# A two-helix minibinder against the toxin RelE

## The starting design

The target was the addiction module toxin RelE from Bacteroidota, possibly a single domain of the protein. All structures and outcomes were computed rather than measured, each effect coming from a comparison of predicted interfaces.

Target sequence: MRTFATKELEEVKGGIQKFEKLIVQEVCLLDDFEAQISSNPQYLSEYKTILSHMDFIAHGKTLPSTKFRKIKGAKTKVNEYEFKSKQLRVYACSISGGKLVVMGGYKKTQKNDINKFHSLVREYEDYIKLLENKK

Starting design: QSEEQLKELARLYRLLHELEPIYEPAHAAREKADGSKDEAIEEARKEAAEDEVNAVFDKIIKLEQ

Co-folded model of the target and the binder:
């Protein structure tokens, strides 16, 4: 079983919801995604817009479903969400008091990316359950 | 924010509320058409509805700055 941790999403602070990002075996997938897209100015601009939308949600404001959508049909115990831009997707799930951002991806590969996302959320849930049982 | 700014925000949020029920079926139709001969047509219809919603939302964001 892989190990997991979380850390604060520094770009999104001061709201009524906290935003954290997932660390999988000491790798933050969102940080790697940001690094991967940073050489493309259009992708970087879209990513920064998605961060501003997370801040919007964190402060209790409403986004249209073209920007922020609940993913239906997930078999996980938590709600799952996608943040959308023209070319990018960023996937998050619910946690106590906020959202856990798991990974980034692309519109073109969204079926495969969503499958990876669901699998990571399920693994994270199992890891947390394992830790609770060791106490 | 000015009284005129608040009136315009209220108008834009009402318009957004009217446009989202048009977008939702277009999104569902595109998902249903995945892999079919209708995929390209349903993608275009979804994108047109999405563009209308996003245009309104962009105005809201500018006014709230």

The 65-residue binder laid two helices against the target loop running from Thr62 to Lys67. Helix 1 met the target's Pro64, Ser65, Thr66, Arg69 and Lys84, while helix 2 covered the same loop and the target's Phe56. At the rim, the binder's Glu43 and Glu47 paired with target Lys107, and Asp34, in the loop joining the helices, paired with target Lys111.

Each design was made from the best design so far and compared with it. Edits always refer to the binder.

## The charged rim and the central loop

Design 1 carried D34H, K46W and E64T. Asp34 had paired with target Lys111, Lys46 had sat near the like charge of target Lys107, and Glu64 had grazed target Phe56. The result was predicted to bind far more loosely, and no reliable pose emerged. Any relief of repulsion may have been outweighed by the lost salt bridge or the bulky tryptophan.

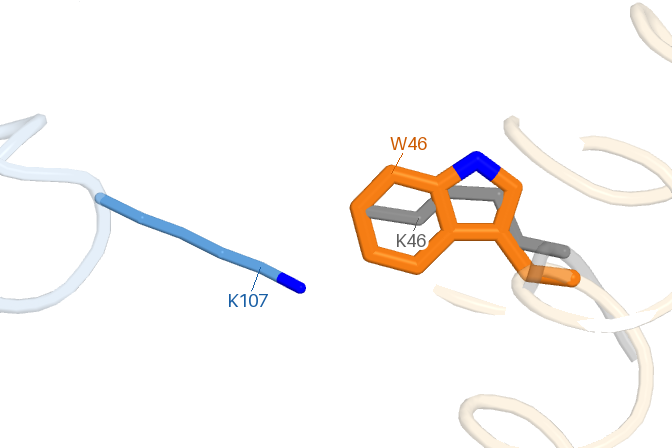
K46W beside target Lys107, with the old side chain gray, the new one orange and target residues blue. Each close-up shows one of several predicted models, with close polar atoms joined by dashes; a bond that most other predictions lack is treated as absent in the text.

Design 2 combined Y23N, E24S and V53L. Tyr23 had rested on target Ser65 and Thr66 and hydrogen-bonded to target Lys84. Glu24 had bonded to the target's Ser65 and Arg69, and Val53 had lain against its Pro64 and Thr66. Predicted affinity fell sharply, and the binder could not be placed with confidence. Reshaping both helices where they held the loop probably spoiled the fit.

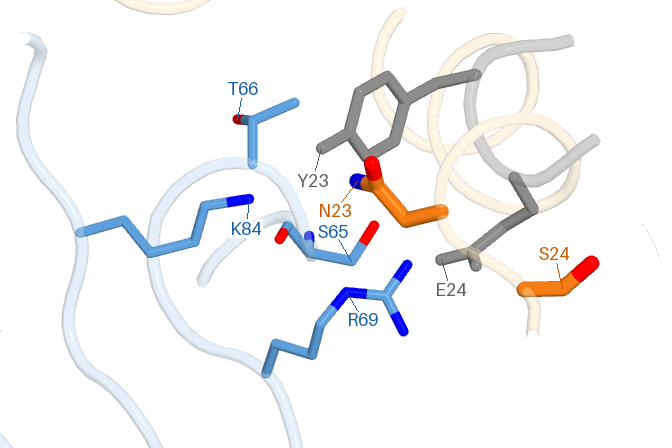
Y23N and E24S, laid onto the earlier pose, near target Ser65, Thr66, Arg69 and Lys84.

Design 3 made E24K, E50D and I61A, at residues that had touched the target's Ser65 and Arg69, its Thr66 and its Phe56, respectively. Carrying these, the binder was expected to be much weaker, with no dependable pose. Lysine may have been repelled by target Arg69, and the shorter side chains may have left gaps.

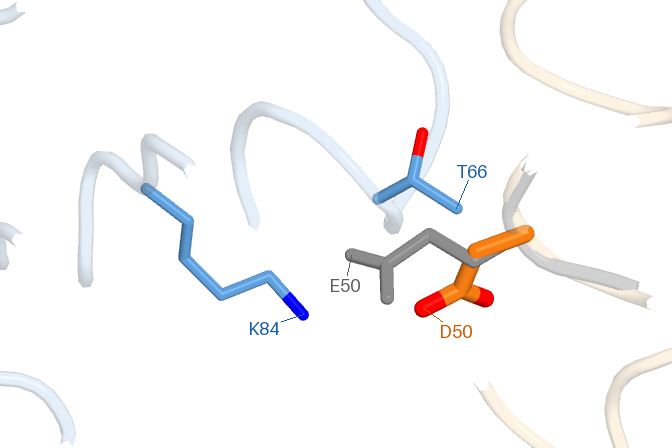
E50D near target Thr66 and Lys84.

Design 4 tested L16A, H27N and E43G. Leu16 had packed against target Pro64, His27 had both packed against and hydrogen-bonded to target Arg69, and Glu43 had paired with target Lys107. It was modelled as a far looser binder, and its placement was uncertain. All three edits shrank contacting side chains, and glycine may also have destabilized helix 2.

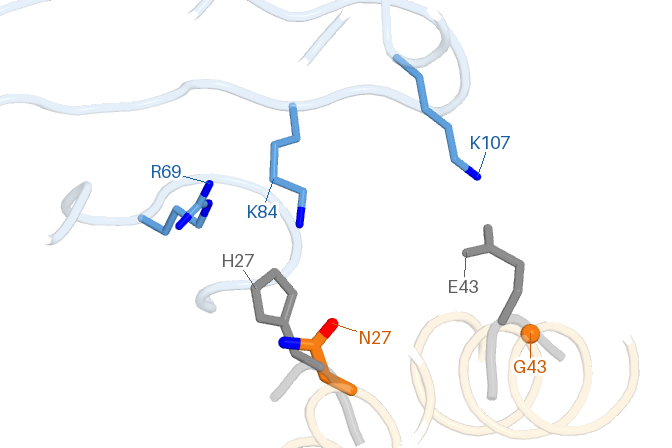
H27N and E43G with target Arg69, Lys84 and Lys107.

## Around the target's Ser65 and Arg69

Design 5 introduced Y23F, N54D and A55E. Tyr23 had linked target Ser65, Thr66 and Lys84, Asn54 had touched target Thr66 and Lys67, and Ala55 had no steady contact. Predicted affinity declined. Asp54 kept a hydrogen bond to target Thr66 and gained a salt bridge to target Lys67, while Glu55 stayed clear. Phe23 touched only target Thr66, however, and His27 lost its hydrogen bond to target Arg69. These polar losses perhaps outweighed the new charge pair.

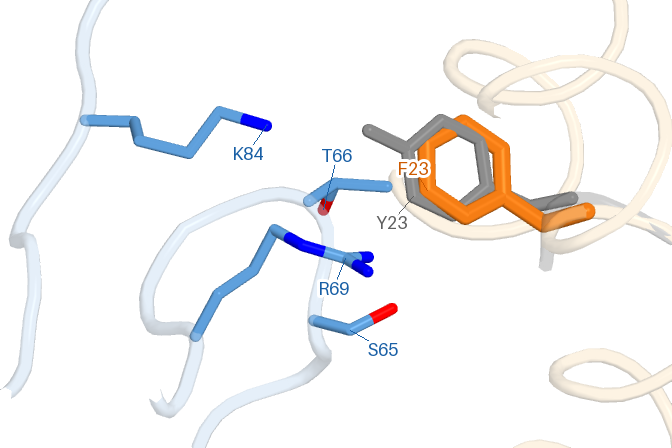
Y23F with target Ser65, Thr66, Arg69 and Lys84.

Design 6 carried E20Q, E24D and I61M. Glu20 had touched target Pro64 and bonded to the backbone of target Ser65, Glu24 had bridged target Ser65 and Arg69, and Ile61 had covered target Phe56. The binder was expected to be about as strong as the best design so far, which was retained. Gln20 and Met61 preserved their contacts, while Asp24 held only target Ser65. The lost salt bridge was apparently dispensable, or was offset by a new one between binder Glu64 and target Lys61.

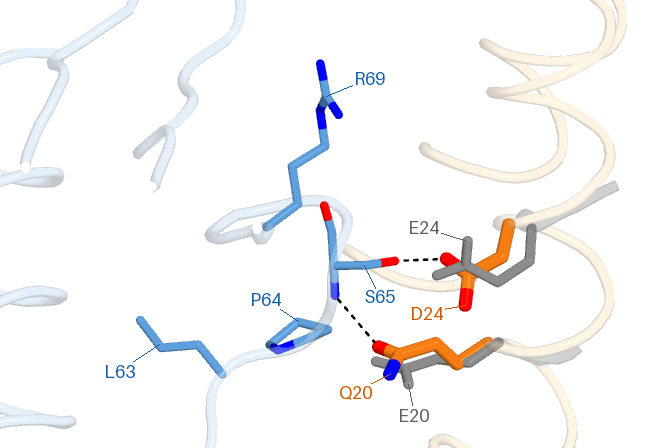
E20Q and E24D with target Leu63, Pro64, Ser65 and Arg69.

Design 7 combined H17K, H27Y and E64L. His17 had no steady contact, His27 had lain against and bonded to target Arg69, and Glu64 had only brushed target Phe56. The result was predicted to bind more tightly and became the best design so far. Tyr27 packed against target Arg69 without the hydrogen bond, Leu64 settled onto target Phe56, and Lys17 stayed clear. Binder Tyr13 and Glu20 gained hydrogen bonds to the target's Thr62 backbone and Ser65, respectively, although Glu20 left target Pro64 and Glu24 lost its bond to target Ser65. An aromatic ring suits arginine's flat guanidinium group, and leucine suits phenylalanine, so either could have helped.

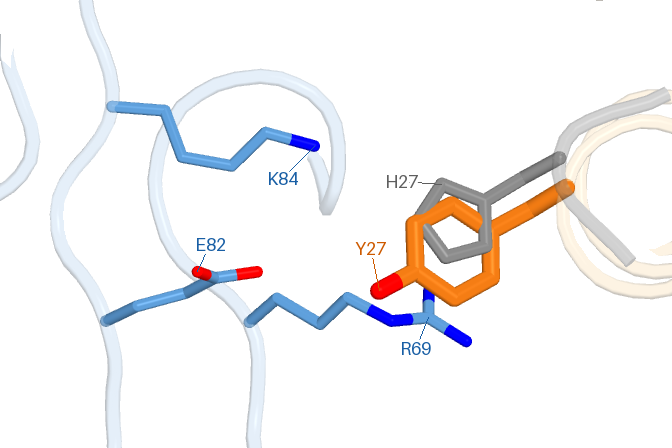
H27Y with target Arg69, Glu82 and Lys84.

Design 8 made E20L, E24R and E47Y, replacing glutamates that had bonded to target Ser65, Arg69 and Lys107, respectively. Computed affinity dropped steeply, and no trustworthy pose was found. Removing three acids and adding an arginine probably suited this positively charged surface poorly.

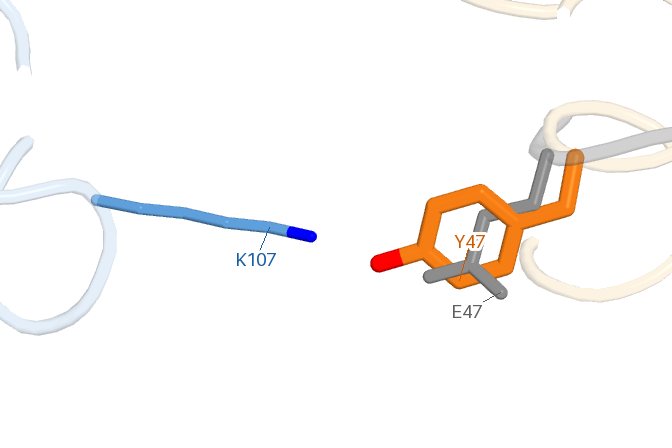
E47Y, laid onto the earlier pose, beside target Lys107.

## The target's Phe56 patch and its surroundings

Design 9 tested F57Y, I61V and L64Y. All three old residues had touched target Phe56, and Phe57 had also reached target Leu63, Pro64 and Lys67. The binder was expected to be much weaker. Tyr57 kept those contacts and added a hydrogen bond to target His53, and Tyr64 touched target Phe56 and Lys61, but Val61 lost contact. A gap at position 61 or crowding by the tyrosines might have contributed, though the contacts did not explain so large a drop.

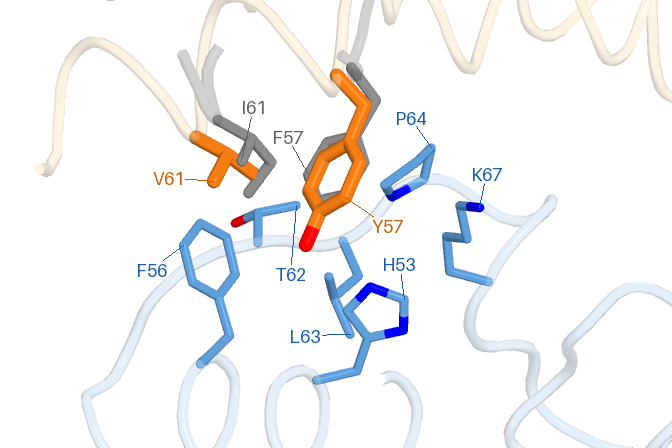
F57Y and I61V with target His53, Phe56, Thr62, Leu63, Pro64 and Lys67.

Design 10 introduced L16E, E20P and I61Y, where the old residues had met target Pro64, Ser65 and Phe56, respectively. It was predicted to bind far more loosely. The pose shifted, Glu16 and Pro20 made no steady contact, and Tyr13 released the target's Thr62, although Tyr61 still touched target Phe56. A charge beside a nonpolar ring and a helix-breaking proline could each have dislodged helix 1.

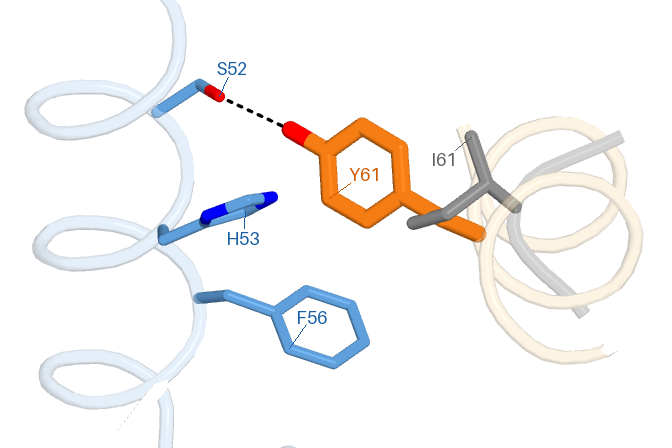
I61Y with target Ser52, His53 and Phe56.

Design 11 carried Y13L, E31Y and D34S. Tyr13 had packed against target Thr62 and bonded to its backbone, Glu31 had grazed target Gln110, and Asp34 had paired with target Lys111. Predicted affinity was greatly reduced, and the pose was unresolved. Losing polar anchors at both ends of helix 1 was a plausible cause.

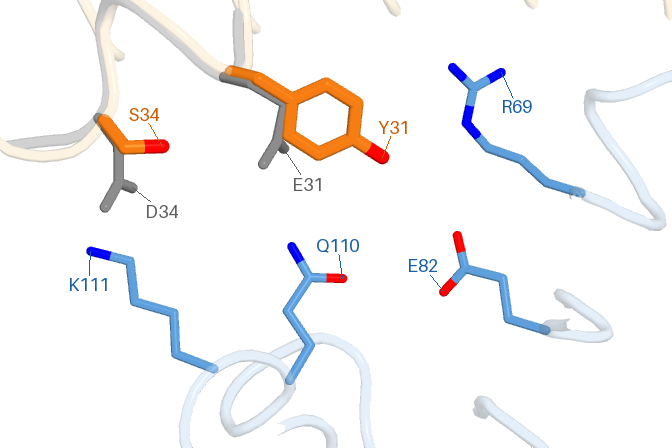
E31Y and D34S, laid onto the earlier pose, with target Arg69, Glu82, Gln110 and Lys111.

Design 12 combined E24Y, Y27E and F57V. Glu24 and Tyr27 had engaged target Arg69, and Phe57 had spanned target Phe56, Leu63, Pro64 and Lys67. The modelled binder was much weaker. In a shifted pose, Tyr24 only skimmed target Ser65, Glu27 found no partner, and Val57 kept just target Pro64 and Lys67. Tyr13 and Glu20 also lost their hydrogen bonds. A new salt bridge from binder Asp58 to target Lys67 apparently could not make up for these losses.

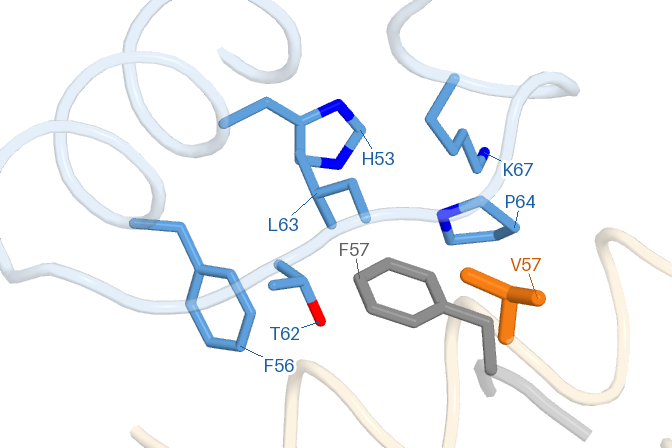
F57V with target His53, Phe56, Thr62, Leu63, Pro64 and Lys67.

## The binder's acidic positions

Design 13 made E20D, D34E and E50S, at residues that had contacted target Ser65, Lys111 and Thr66, respectively. The result was predicted to be a far looser binder. Asp20 packed against target Pro64 and Ser65 and bonded to both the backbone and side chain of the serine. Glu34 lost the salt bridge despite keeping its charge, Ser50 scarcely reached target Thr66, and Tyr13 lost its hydrogen bond. Side-chain length may therefore have mattered at positions 34 and 50.

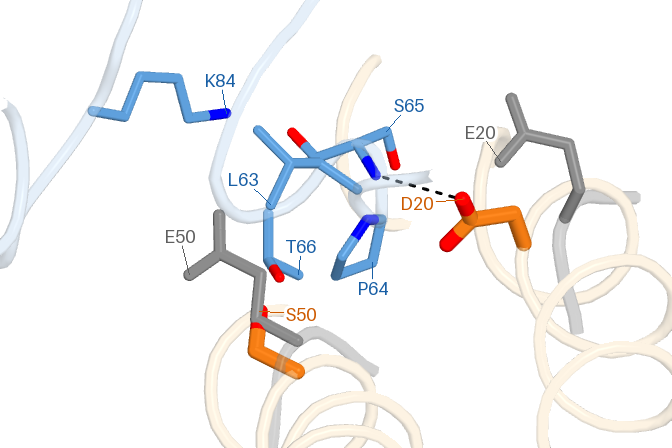
E20D and E50S with target Leu63, Pro64, Ser65, Thr66 and Lys84.

Design 14 tested E24R, D34S and E50D. Glu24 and Asp34 had paired with target Arg69 and Lys111, and Glu50 had rested on target Thr66. Expected affinity fell markedly, with no credible pose. Two salt bridges were removed and one arginine would have faced another, suggesting a charge mismatch.

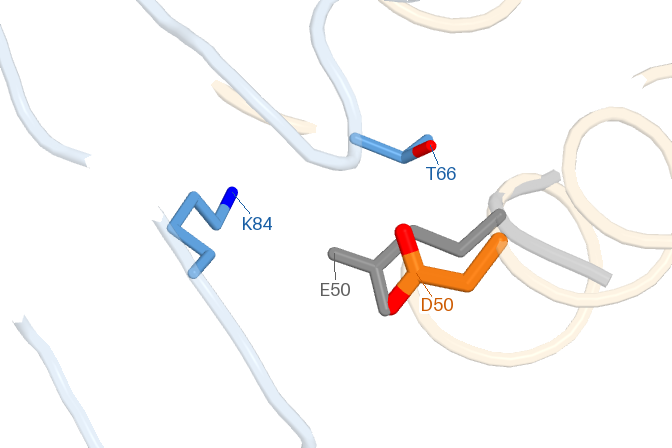
E50D, laid onto the earlier pose, near target Thr66 and Lys84.

Design 15 introduced E24Y, D34E and E47W, replacing the partners of target Arg69, Lys111 and Lys107. The binder was computed to be much weaker and could not be positioned reliably. Large aromatics perhaps fitted these polar sites poorly, and the longer acid may again have missed its lysine.

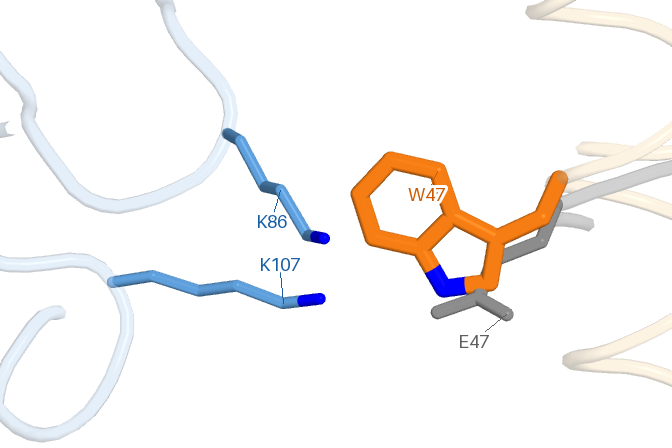
E47W with target Lys86 and Lys107.

Design 16 carried L6K, E20D and P25V. Only Glu20 had made a steady contact, a hydrogen bond to target Ser65. This design was predicted to bind more tightly and became the best design so far. Asp20 made the same contacts as in design 13, and Glu24 regained its bond to target Ser65, while Lys6 and Val25 stayed off the target. Tyr13 lost its hydrogen bond, and Glu43 and Lys46 no longer engaged target Lys107. The short aspartate may have fitted the loop more closely, and removing proline may have steadied helix 1. By inference, D34E or E50S was the likelier liability in design 13.

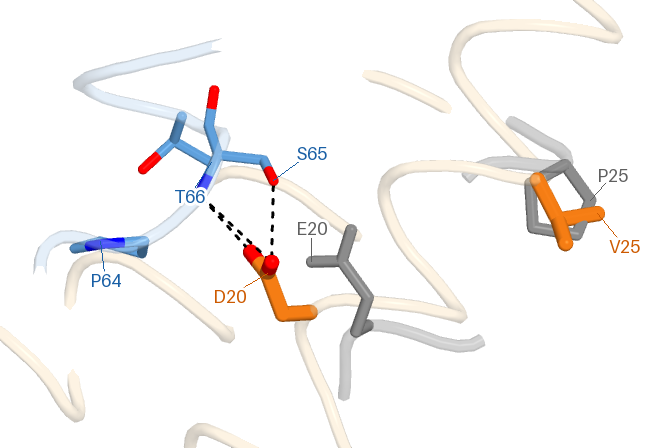
E20D and P25V with target Pro64, Ser65 and Thr66.

## Helix 1 along the target loop

Design 17 combined D20I, Y23N and E50N. Asp20 had gripped target Pro64 and Ser65, Tyr23 had touched target Ser65, Thr66 and Lys84, and Glu50 had lain on target Thr66. Predicted affinity suffered a large drop, and the pose was indeterminate. Isoleucine cannot supply side-chain hydrogen bonds, and the asparagines probably covered less of the loop.

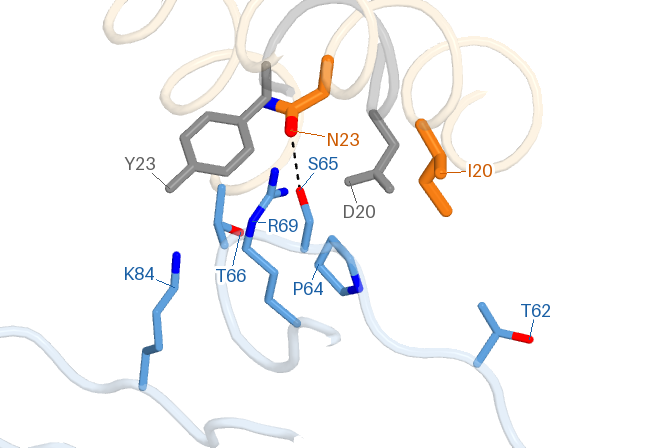
D20I and Y23N with target Thr62, Pro64, Ser65, Thr66, Arg69 and Lys84.

Design 18 made Y13K, L16I and E50K. Tyr13 had only grazed target Thr62, while Leu16 and Glu50 had packed against target Pro64 and Thr66. The binder was expected to be much weaker, and no convincing pose formed. The basic target surface may have repelled the lysines, and isoleucine's different branching may have fitted less well.

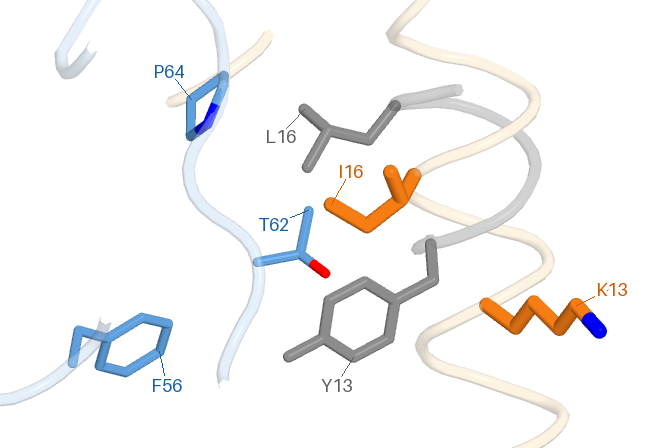
L16I and Y13K, laid onto the earlier pose, with target Phe56, Thr62 and Pro64.

Design 19 tested L16M, Y23H and E24I. Leu16 had touched target Pro64, Tyr23 target Ser65, Thr66 and Lys84, and Glu24 target Ser65 and Arg69. It was predicted to bind about as tightly as the best design so far, which was kept. Met16 retained its contact, His23 stayed on the loop and hydrogen-bonded to target Ser65 instead of Lys84, and Ile24 packed against the same serine. Binder Asn54 and Phe57 added packing with target Thr66 and His53. Keeping the loop covered seemed to matter more than the salt bridge to target Arg69.

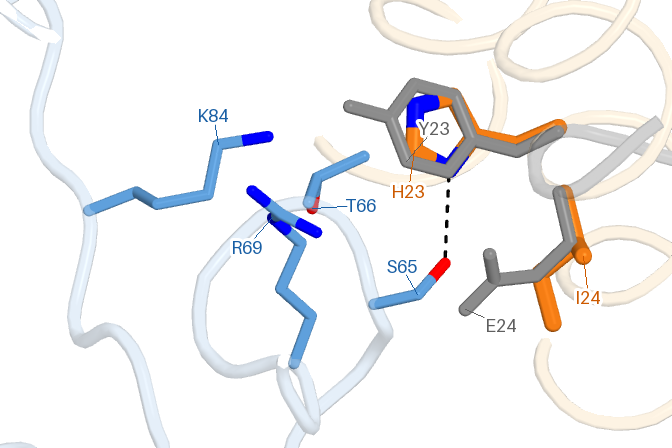
Y23H and E24I with target Ser65, Thr66, Arg69 and Lys84.

## The final complex

Design 16 was the best overall, carrying H17K, H27Y and E64L from design 7 together with L6K, E20D and P25V. Its interface was modelled confidently, and it was predicted to bind far better than the starting design.

Final design: QSEEQKKELARLYRLLKELDPIYEVAYAAREKADGSKDEAIEEARKEAAEDEVNAVFDKIIKLLQ

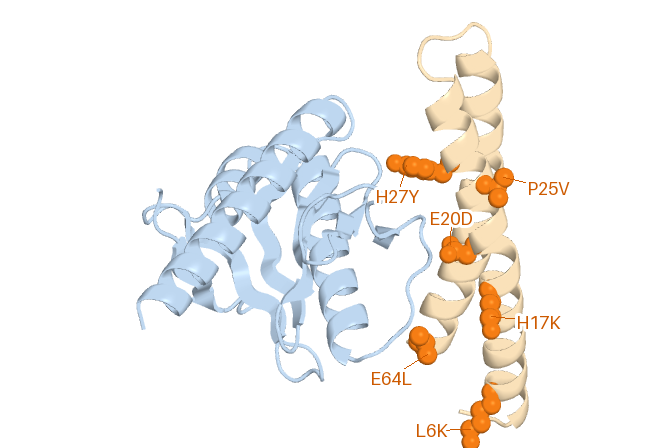
The whole final complex, with the target pale blue, the binder pale orange and side chains that differ from the start as orange spheres.

## What this target wants

Because edits always came in groups, the preferences of single positions remain inferences. The predictions favored nonpolar cover for the target's Phe56 and Pro64, supplied by binder Leu16, Val53, Phe57, Ile61 and Leu64. Methionine was tolerated at positions 16 and 61, whereas smaller residues there, or tyrosine at 57, 61 or 64, appeared only in designs predicted to be much weaker.

Along the target's Ser65 and Thr66, the predictions favored a hydrogen-bonding side chain at binder position 20, with aspartate in the best design, and a polar ring, tyrosine or histidine, at 23, supported by Glu50 and Asn54. Tyrosine at binder position 27 suited target Arg69. Position 24 accepted glutamate, aspartate or isoleucine, so its salt bridge appeared optional. Every design that replaced the binder's Glu50, or its Asp34 opposite target Lys111, was predicted to bind far worse, even when the charge was kept.

The predictions argued against positive charge at binder positions 24 and 50, nonpolar residues or proline at 20, and large aromatics at 24 and 47.